The target is a DUF86 domain-containing protein, and the binder is a 79-residue minibinder built from helices.

Target sequence: MKKEIISKLEQLSEYMKILREYQQHPIEEIRDNKTLKAAVERYMQVSLECILDVGEIIISKEGLGKPESYREVIQILGENNIIPKEFAEKFAPAAGFRNILVHAYSKIDVDELYNNLQTRLDDFEEFAKHIAKHLK

Starting binder: DRDQRELIESYRLDLQAAIKNYYENAGPNAPALFSDVEDTFKLLRIPANMFAPGSPKIQGQLRASEAGYLRVKALYEGR

The site lies on two target helices, one near each end of the chain. The first offers K2, K3, I6, L9, E10, S13 and M16; the second offers D122, E125, E126, A128, K129, A132, K133 and L135, with K136 in the loop just beyond. It is a greasy strip edged with charge. The binder covers it with helix 1 (D3, L7, S10, Y11, D14) and helix 2 (S35, D39, K42, L43, R45, I46, M50, F51). Nothing here was measured in a laboratory: the structures and the effects on binding are all computational predictions. Each design below is compared with the parent, meaning the best design so far.

Problem: The design Q4R/G68A changes two binder residues. Q4, on helix 1, only grazes the target's K129; G68, on helix 3, has no lasting contact with the target. True or false: Q4R/G68A would cost the binder some of its binding to the target.

Solution: True; a large loss of binding is predicted, and the parent stays. Neither R4 nor A68 is placed with confidence in the model, so the contacts do not explain the loss, and the two changes cannot be separated.

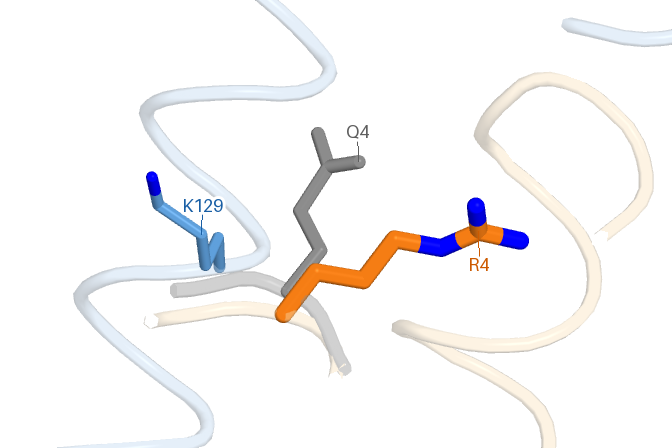
Close-up of Q4R, with the old side chain in gray, the new one in orange and the target's K129 in blue. These views use one predicted model apiece and draw its polar contacts as dashes; the description keeps to bonds found in a majority of the models.

Problem: P47, on helix 2 of the binder, has no steady contact with the target. In what direction, if any, would P47L move binding to the target?

Solution: Upward, and by a large predicted margin; P47L is carried forward into the new parent. L47 now rests against the target's A132, and M50 gains contact with M16. A likely reason is that leucine adds a greasy side chain beside a greasy patch.

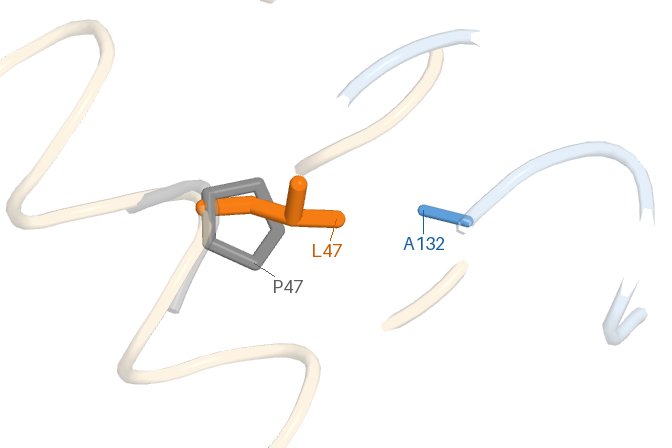
Close-up of P47L beside the target's A132.

Problem: The design D39P/I46F alters two helix 2 residues. D39 packs against the target's K3 and I6 and forms a salt bridge with K3; I46 packs against L9 and E10. Does D39P/I46F confer improved recognition of the target?

Solution: No, recognition is predicted to worsen greatly, and the parent is kept. P39 merely brushes I6, while F46 reaches L9, S13 and A128. S35 also loses its hydrogen bond to K3. Losing the negative charge that faces K3 probably hurts, though the share owed to each change is unknown.

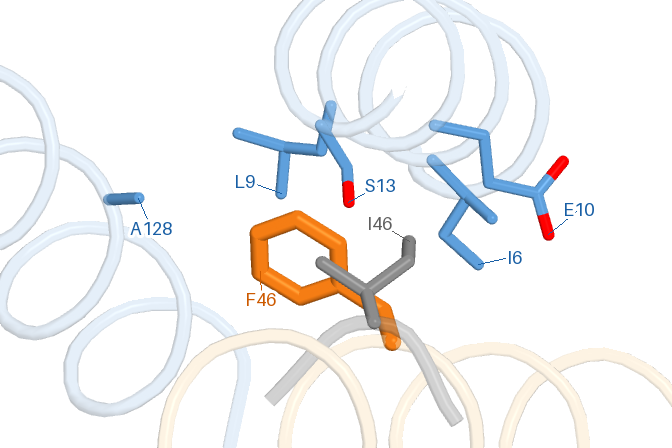
Close-up of I46F with the target's I6, L9, E10, S13 and A128.

Problem: The design D39V/F51L starts from the same D39, paired with the target's K3, and from F51, which packs against E125 and K129. Determine whether the D39V/F51L variant retains, exceeds, or falls short of the binding of the parent.

Solution: It is predicted to fall short, so the parent stands. V39 packs against K2, K3 and I6, and L51 keeps both of F51's contacts. What disappears is the salt bridge to K3, along with S35's hydrogen bond to the same lysine. Valine can touch a lysine but cannot answer its charge, which may be the reason.

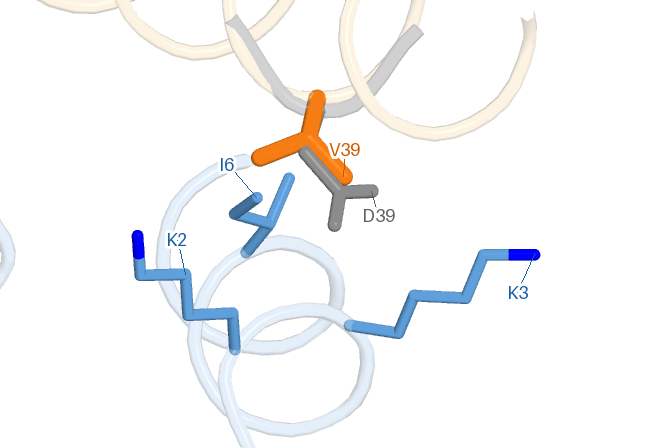
Close-up of D39V with the target's K2, K3 and I6.

Problem: The design Q4R/Y69F changes Q4, which lightly touches the target's E125 and K129, and Y69, on helix 3, which has no steady contact with it. We are trying to decide which designs to keep, so may I ask whether this variant should bind the target worse than the parent?

Solution: No, it is predicted to bind better, and both changes are carried forward. R4 forms salt bridges with E125 and E126, while F69 still touches nothing on the target. Positive arginine suits this acidic patch, a plausible source of the gain, though Y69F may contribute too.

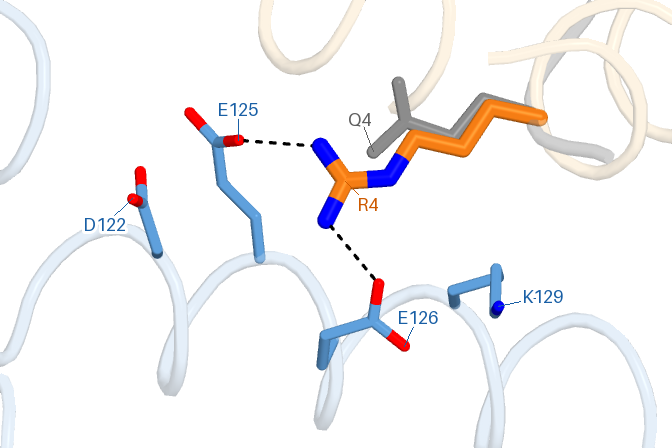
Close-up of Q4R with the target's D122, E125, E126 and K129.

Problem: The design D1Y/L43G changes D1, in the binder's leading loop, whose negative charge sits near the target's like-charged E126, and L43, on helix 2, which packs against I6 and L135. True or false: D1Y/L43G would cost the binder some of its binding to the target.

Solution: True; much binding is predicted to be lost, and the parent remains. Y1 makes no steady contact, and G43 scarcely reaches I6. D39 also loses its packing on I6, and M50 its packing on M16. Glycine has no side chain to fill the greasy spot, which probably outweighs any relief at D1.

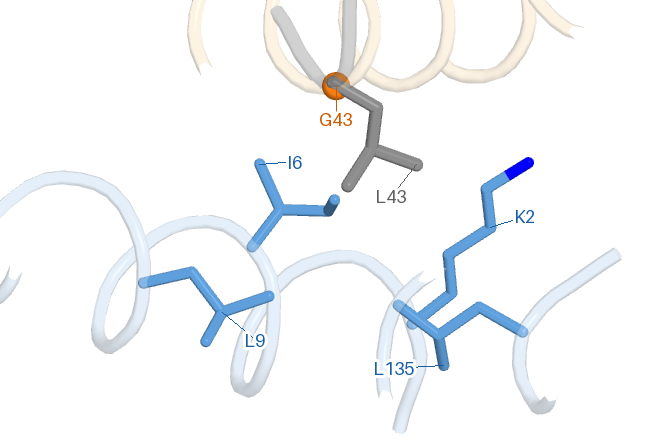
Close-up of L43G with the target's K2, I6, L9 and L135.

Problem: The design S10W/K42N changes S10, on helix 1, which hydrogen-bonds to the target's K136, and K42, on helix 2, which packs against I6. In what direction, if any, would S10W/K42N move binding to the target?

Solution: In no clear direction; predicted binding stays about where it was, and the parent is retained. W10 packs against K136 in place of the hydrogen bond, N42 hardly meets I6, and D14 loses its salt bridge with K136. Gains and losses may offset one another, but the contacts do not settle it.

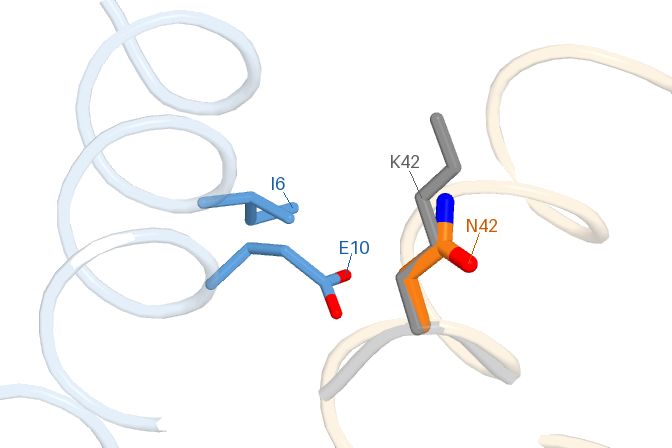
Close-up of K42N with the target's I6 and E10.

Problem: The design P31G/R45K changes P31, which has no steady contact with the target, and R45, which forms a salt bridge with E10. Both are on helix 2. Does P31G/R45K confer improved recognition of the target?

Solution: No; recognition is predicted to be about the same, and the parent is kept. G31 touches nothing, and K45, though still positive, no longer holds E10. The salt bridge at this position may therefore add little, unless P31G masks its loss.

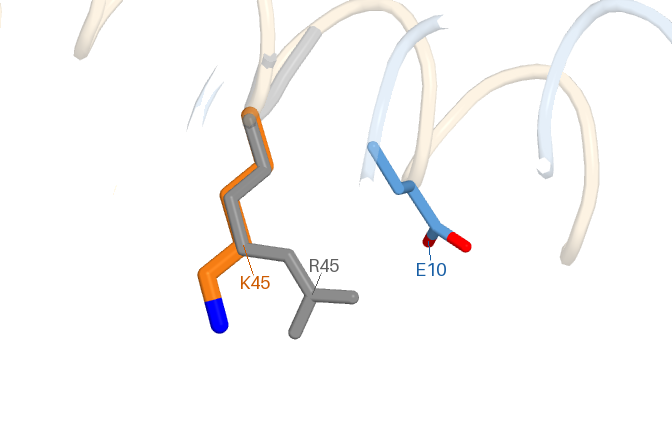
Close-up of R45K with the target's E10.

Problem: The design S35M/I46M changes S35, which hydrogen-bonds to the target's K3, and I46, which packs against L9 and E10. Determine whether the S35M/I46M variant retains, exceeds, or falls short of the binding of the parent.

Solution: It is expected to fall short, and the parent stays. M46 keeps the contacts with L9 and E10, but M35 has no steady contact. D39 also stops packing on K3, and M50 on M16. Methionine cannot replace serine's polar link to K3, a possible reason, although I46M may share the blame.

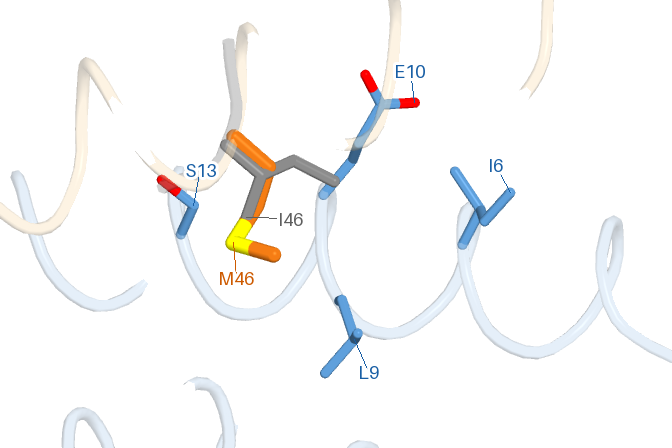
Close-up of I46M with the target's I6, L9, E10 and S13.

Problem: I46F is now tried alone, replacing an isoleucine that packs against the target's L9 and E10. We are still deciding which designs to keep, so should this variant bind the target worse than the parent?

Solution: Yes, it is predicted to bind worse, and the parent is unchanged. F46 packs against L9, S13 and A128, while M50 gives up its contact with A128. The bulkier ring seems to crowd its neighbor. With no partner change, the loss belongs to I46F itself.

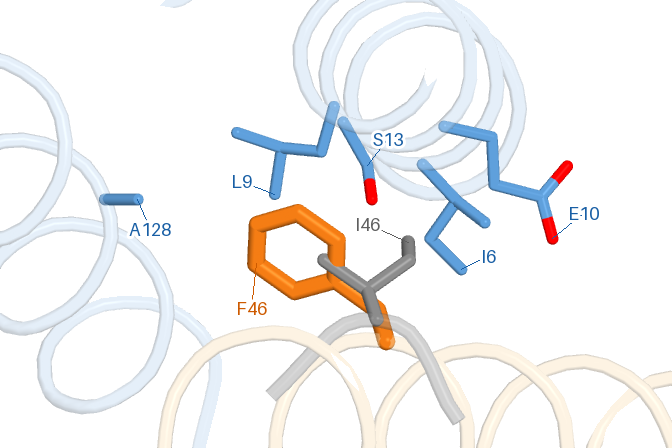
Close-up of I46F with the target's I6, L9, E10, S13 and A128.

Problem: F51, near the end of helix 2, packs against the target's E125 and K129. True or false: F51Y would cost the binder some of its binding to the target.

Solution: True, some binding is predicted to be lost, and the parent stands. Y51 keeps the packing and adds side-chain hydrogen bonds to the backbone of E125 and K129, yet M50 loses its contact with M16. New hydrogen bonds do not guarantee a gain; burying a polar hydroxyl may cost more than it returns.

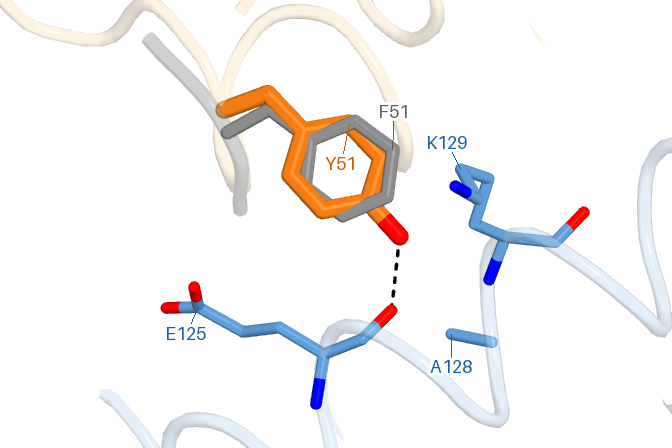
Close-up of F51Y with the target's E125, A128 and K129.

Problem: The design L43E/N49T changes L43, which packs against the target's I6 and L135, and N49, also on helix 2, which has no steady contact. In what direction, if any, would L43E/N49T move binding to the target?

Solution: Downward, by a large predicted margin; the parent is kept. E43 leaves I6 and L135 and packs against A132, T49 only skims S13 and K17, and M50 loses M16. A charged side chain is a poor match for a greasy pocket, which likely accounts for much of the loss.

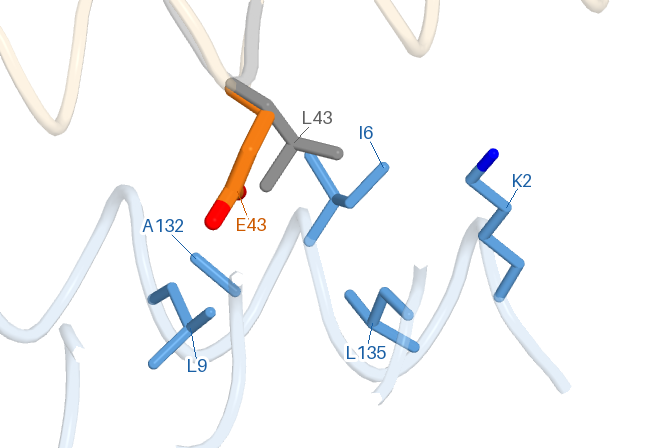
Close-up of L43E with the target's K2, I6, L9, A132 and L135.

Problem: The design Y11V/N49Y changes Y11, on helix 1, which packs against the target's A132 and K136 and hydrogen-bonds to the backbone of A132, and N49, which has no steady contact. Does Y11V/N49Y confer improved recognition of the target?

Solution: No, recognition is predicted to worsen, and the parent remains. V11 touches only K136. Y49 gains packing on K17, but L43 loses I6 and L135, and M50 loses M16. Valine is smaller than tyrosine and has no hydroxyl for the hydrogen bond, a probable part of the loss.

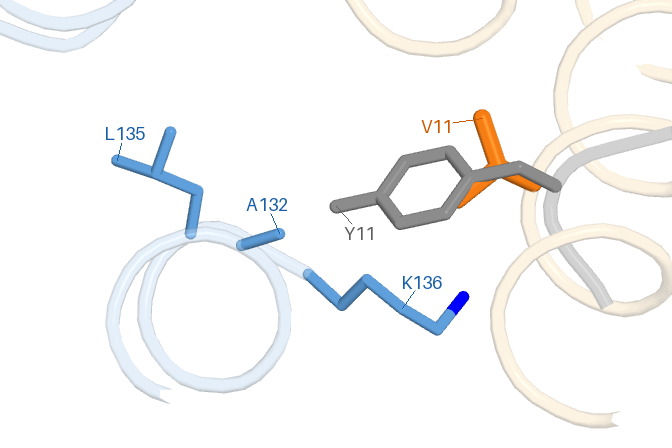
Close-up of Y11V with the target's A132, L135 and K136.

Problem: The design P28E/G78A changes P28, in a loop, and G78, on helix 3. Neither has a steady contact with the target. Determine whether the P28E/G78A variant retains, exceeds, or falls short of the binding of the parent.

Solution: It is predicted to exceed it, and both changes are carried forward into the new parent. E28 and A78 still make no steady contact with the target, so the interface does not explain the gain, nor can it be assigned to either change.

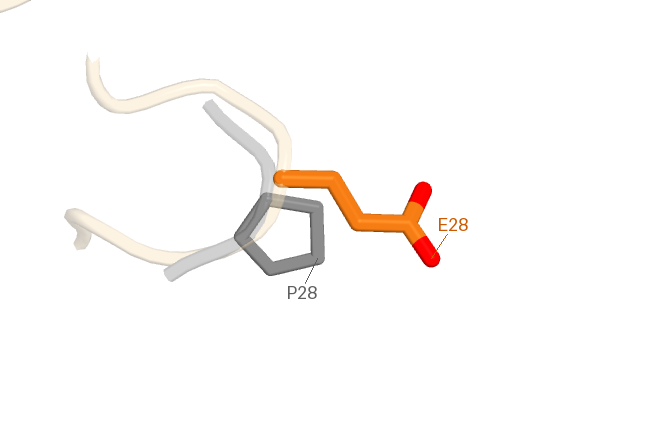
Close-up of P28E, where no target residue is close enough to be drawn.

Problem: The design Y11K/M50L changes Y11, with its packing on A132 and K136 and its hydrogen bond to the backbone of A132, and M50, which packs against S13, M16, E125 and A128. For the decision on what to keep, should this variant bind the target worse than the parent?

Solution: Yes, much worse by prediction, so the parent stays. K11 barely grazes A132 and L135, and L50 keeps only S13 and M16. S10 and D14 both lose their links to K136, and L43 loses I6. Placing a positive lysine near the target's own K136 is a likely handicap, though M50L may also contribute.

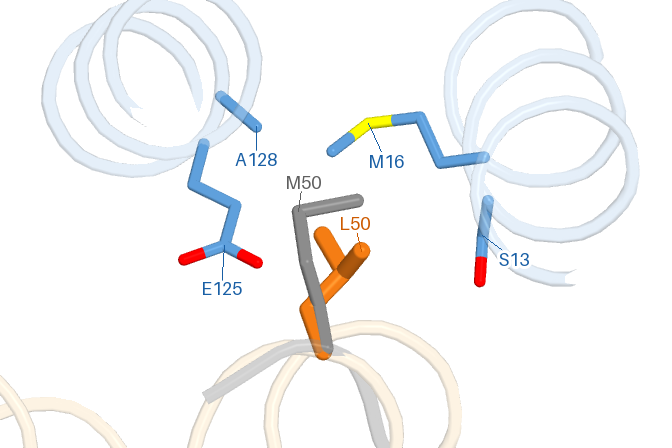
Close-up of M50L with the target's S13, M16, E125 and A128.

Problem: The design Q16R/S35D changes Q16, on helix 1, which has no steady contact with the target, and S35, which hydrogen-bonds to K3. True or false: Q16R/S35D would cost the binder some of its binding to the target.

Solution: False; binding is predicted to be retained, about level with the parent, which is kept. D35 packs against K3 and forms a salt bridge with it, while R16 touches nothing. Since D39 already answers K3's charge, another acid may add little.

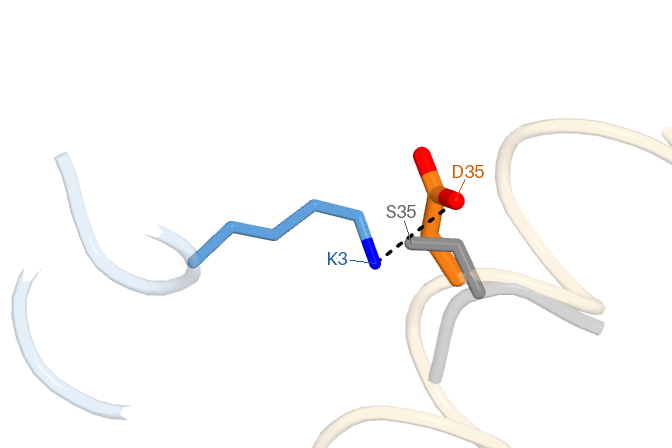
Close-up of S35D with the target's K3.

Problem: The design Y11E/K42P changes Y11, with the same contacts on A132 and K136, and K42, which packs against I6. In what direction, if any, would Y11E/K42P move binding to the target?

Solution: Downward, and steeply, by prediction; the parent is unchanged. The model places neither E11 nor P42 with confidence, so there are no new contacts to read. Proline tends to disrupt a helix, and glutamate lacks tyrosine's ring; either could be responsible.

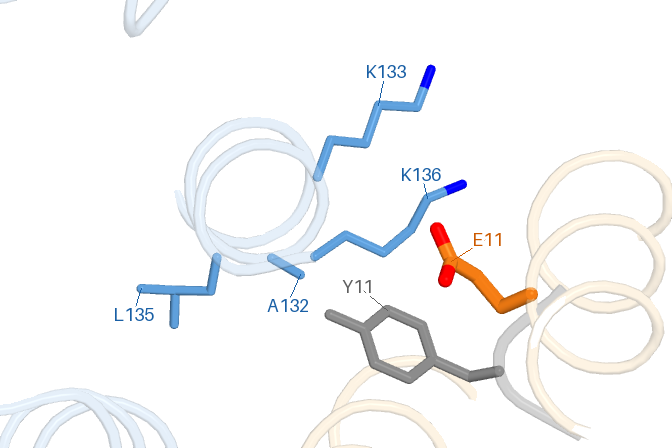
Close-up of Y11E with the target's A132, K133, L135 and K136.

The overall best is therefore the parent carrying P47L, Q4R/Y69F and P28E/G78A, predicted to bind far better than the starting binder.

Final binder: DRDRRELIESYRLDLQAAIKNYYENAGENAPALFSDVEDTFKLLRILANMFAPGSPKIQGQLRASEAGFLRVKALYEAR

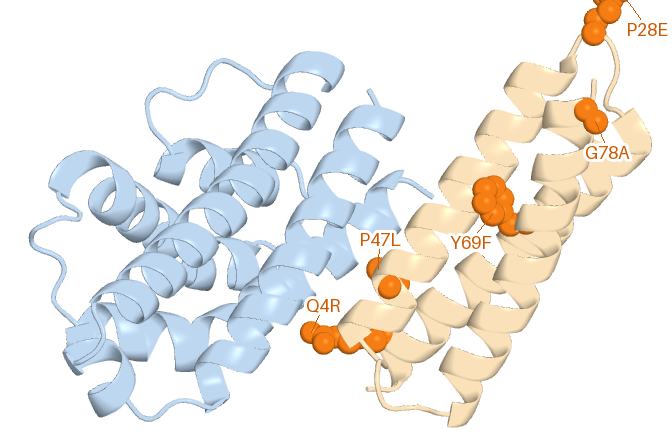
The whole final complex, with the target in pale blue, the binder in pale orange and the side chains that differ from the start as orange spheres.

What does this target want from a binder? The predictions favor a greasy ridge on helix 2, flanked by well-matched charges. L47, tested alone, is the clearest gain. I46 is best left as isoleucine, since phenylalanine alone is worse and methionine fares worse in company. F51 is best left as phenylalanine: tyrosine alone is worse, and leucine did poorly alongside D39V. L43 should stay greasy, as glycine and glutamate both came with large losses, though each had a partner change. M50 looks worth keeping, on thinner evidence.

On helix 1, Y11 appears to need its ring and its hydroxyl; valine, lysine and glutamate all accompanied losses, never alone. At the charged edges, an acid at 39 suits K3, and arginine at 4 suits E125 and E126, although Q4R helped in one pairing and not in another. Positions 10, 35, 42 and 45 tolerate some changes, but proline at 39 or 42 is best avoided. Finally, the gain with P28E/G78A is a reminder that predicted binding can shift without any visible change at the interface.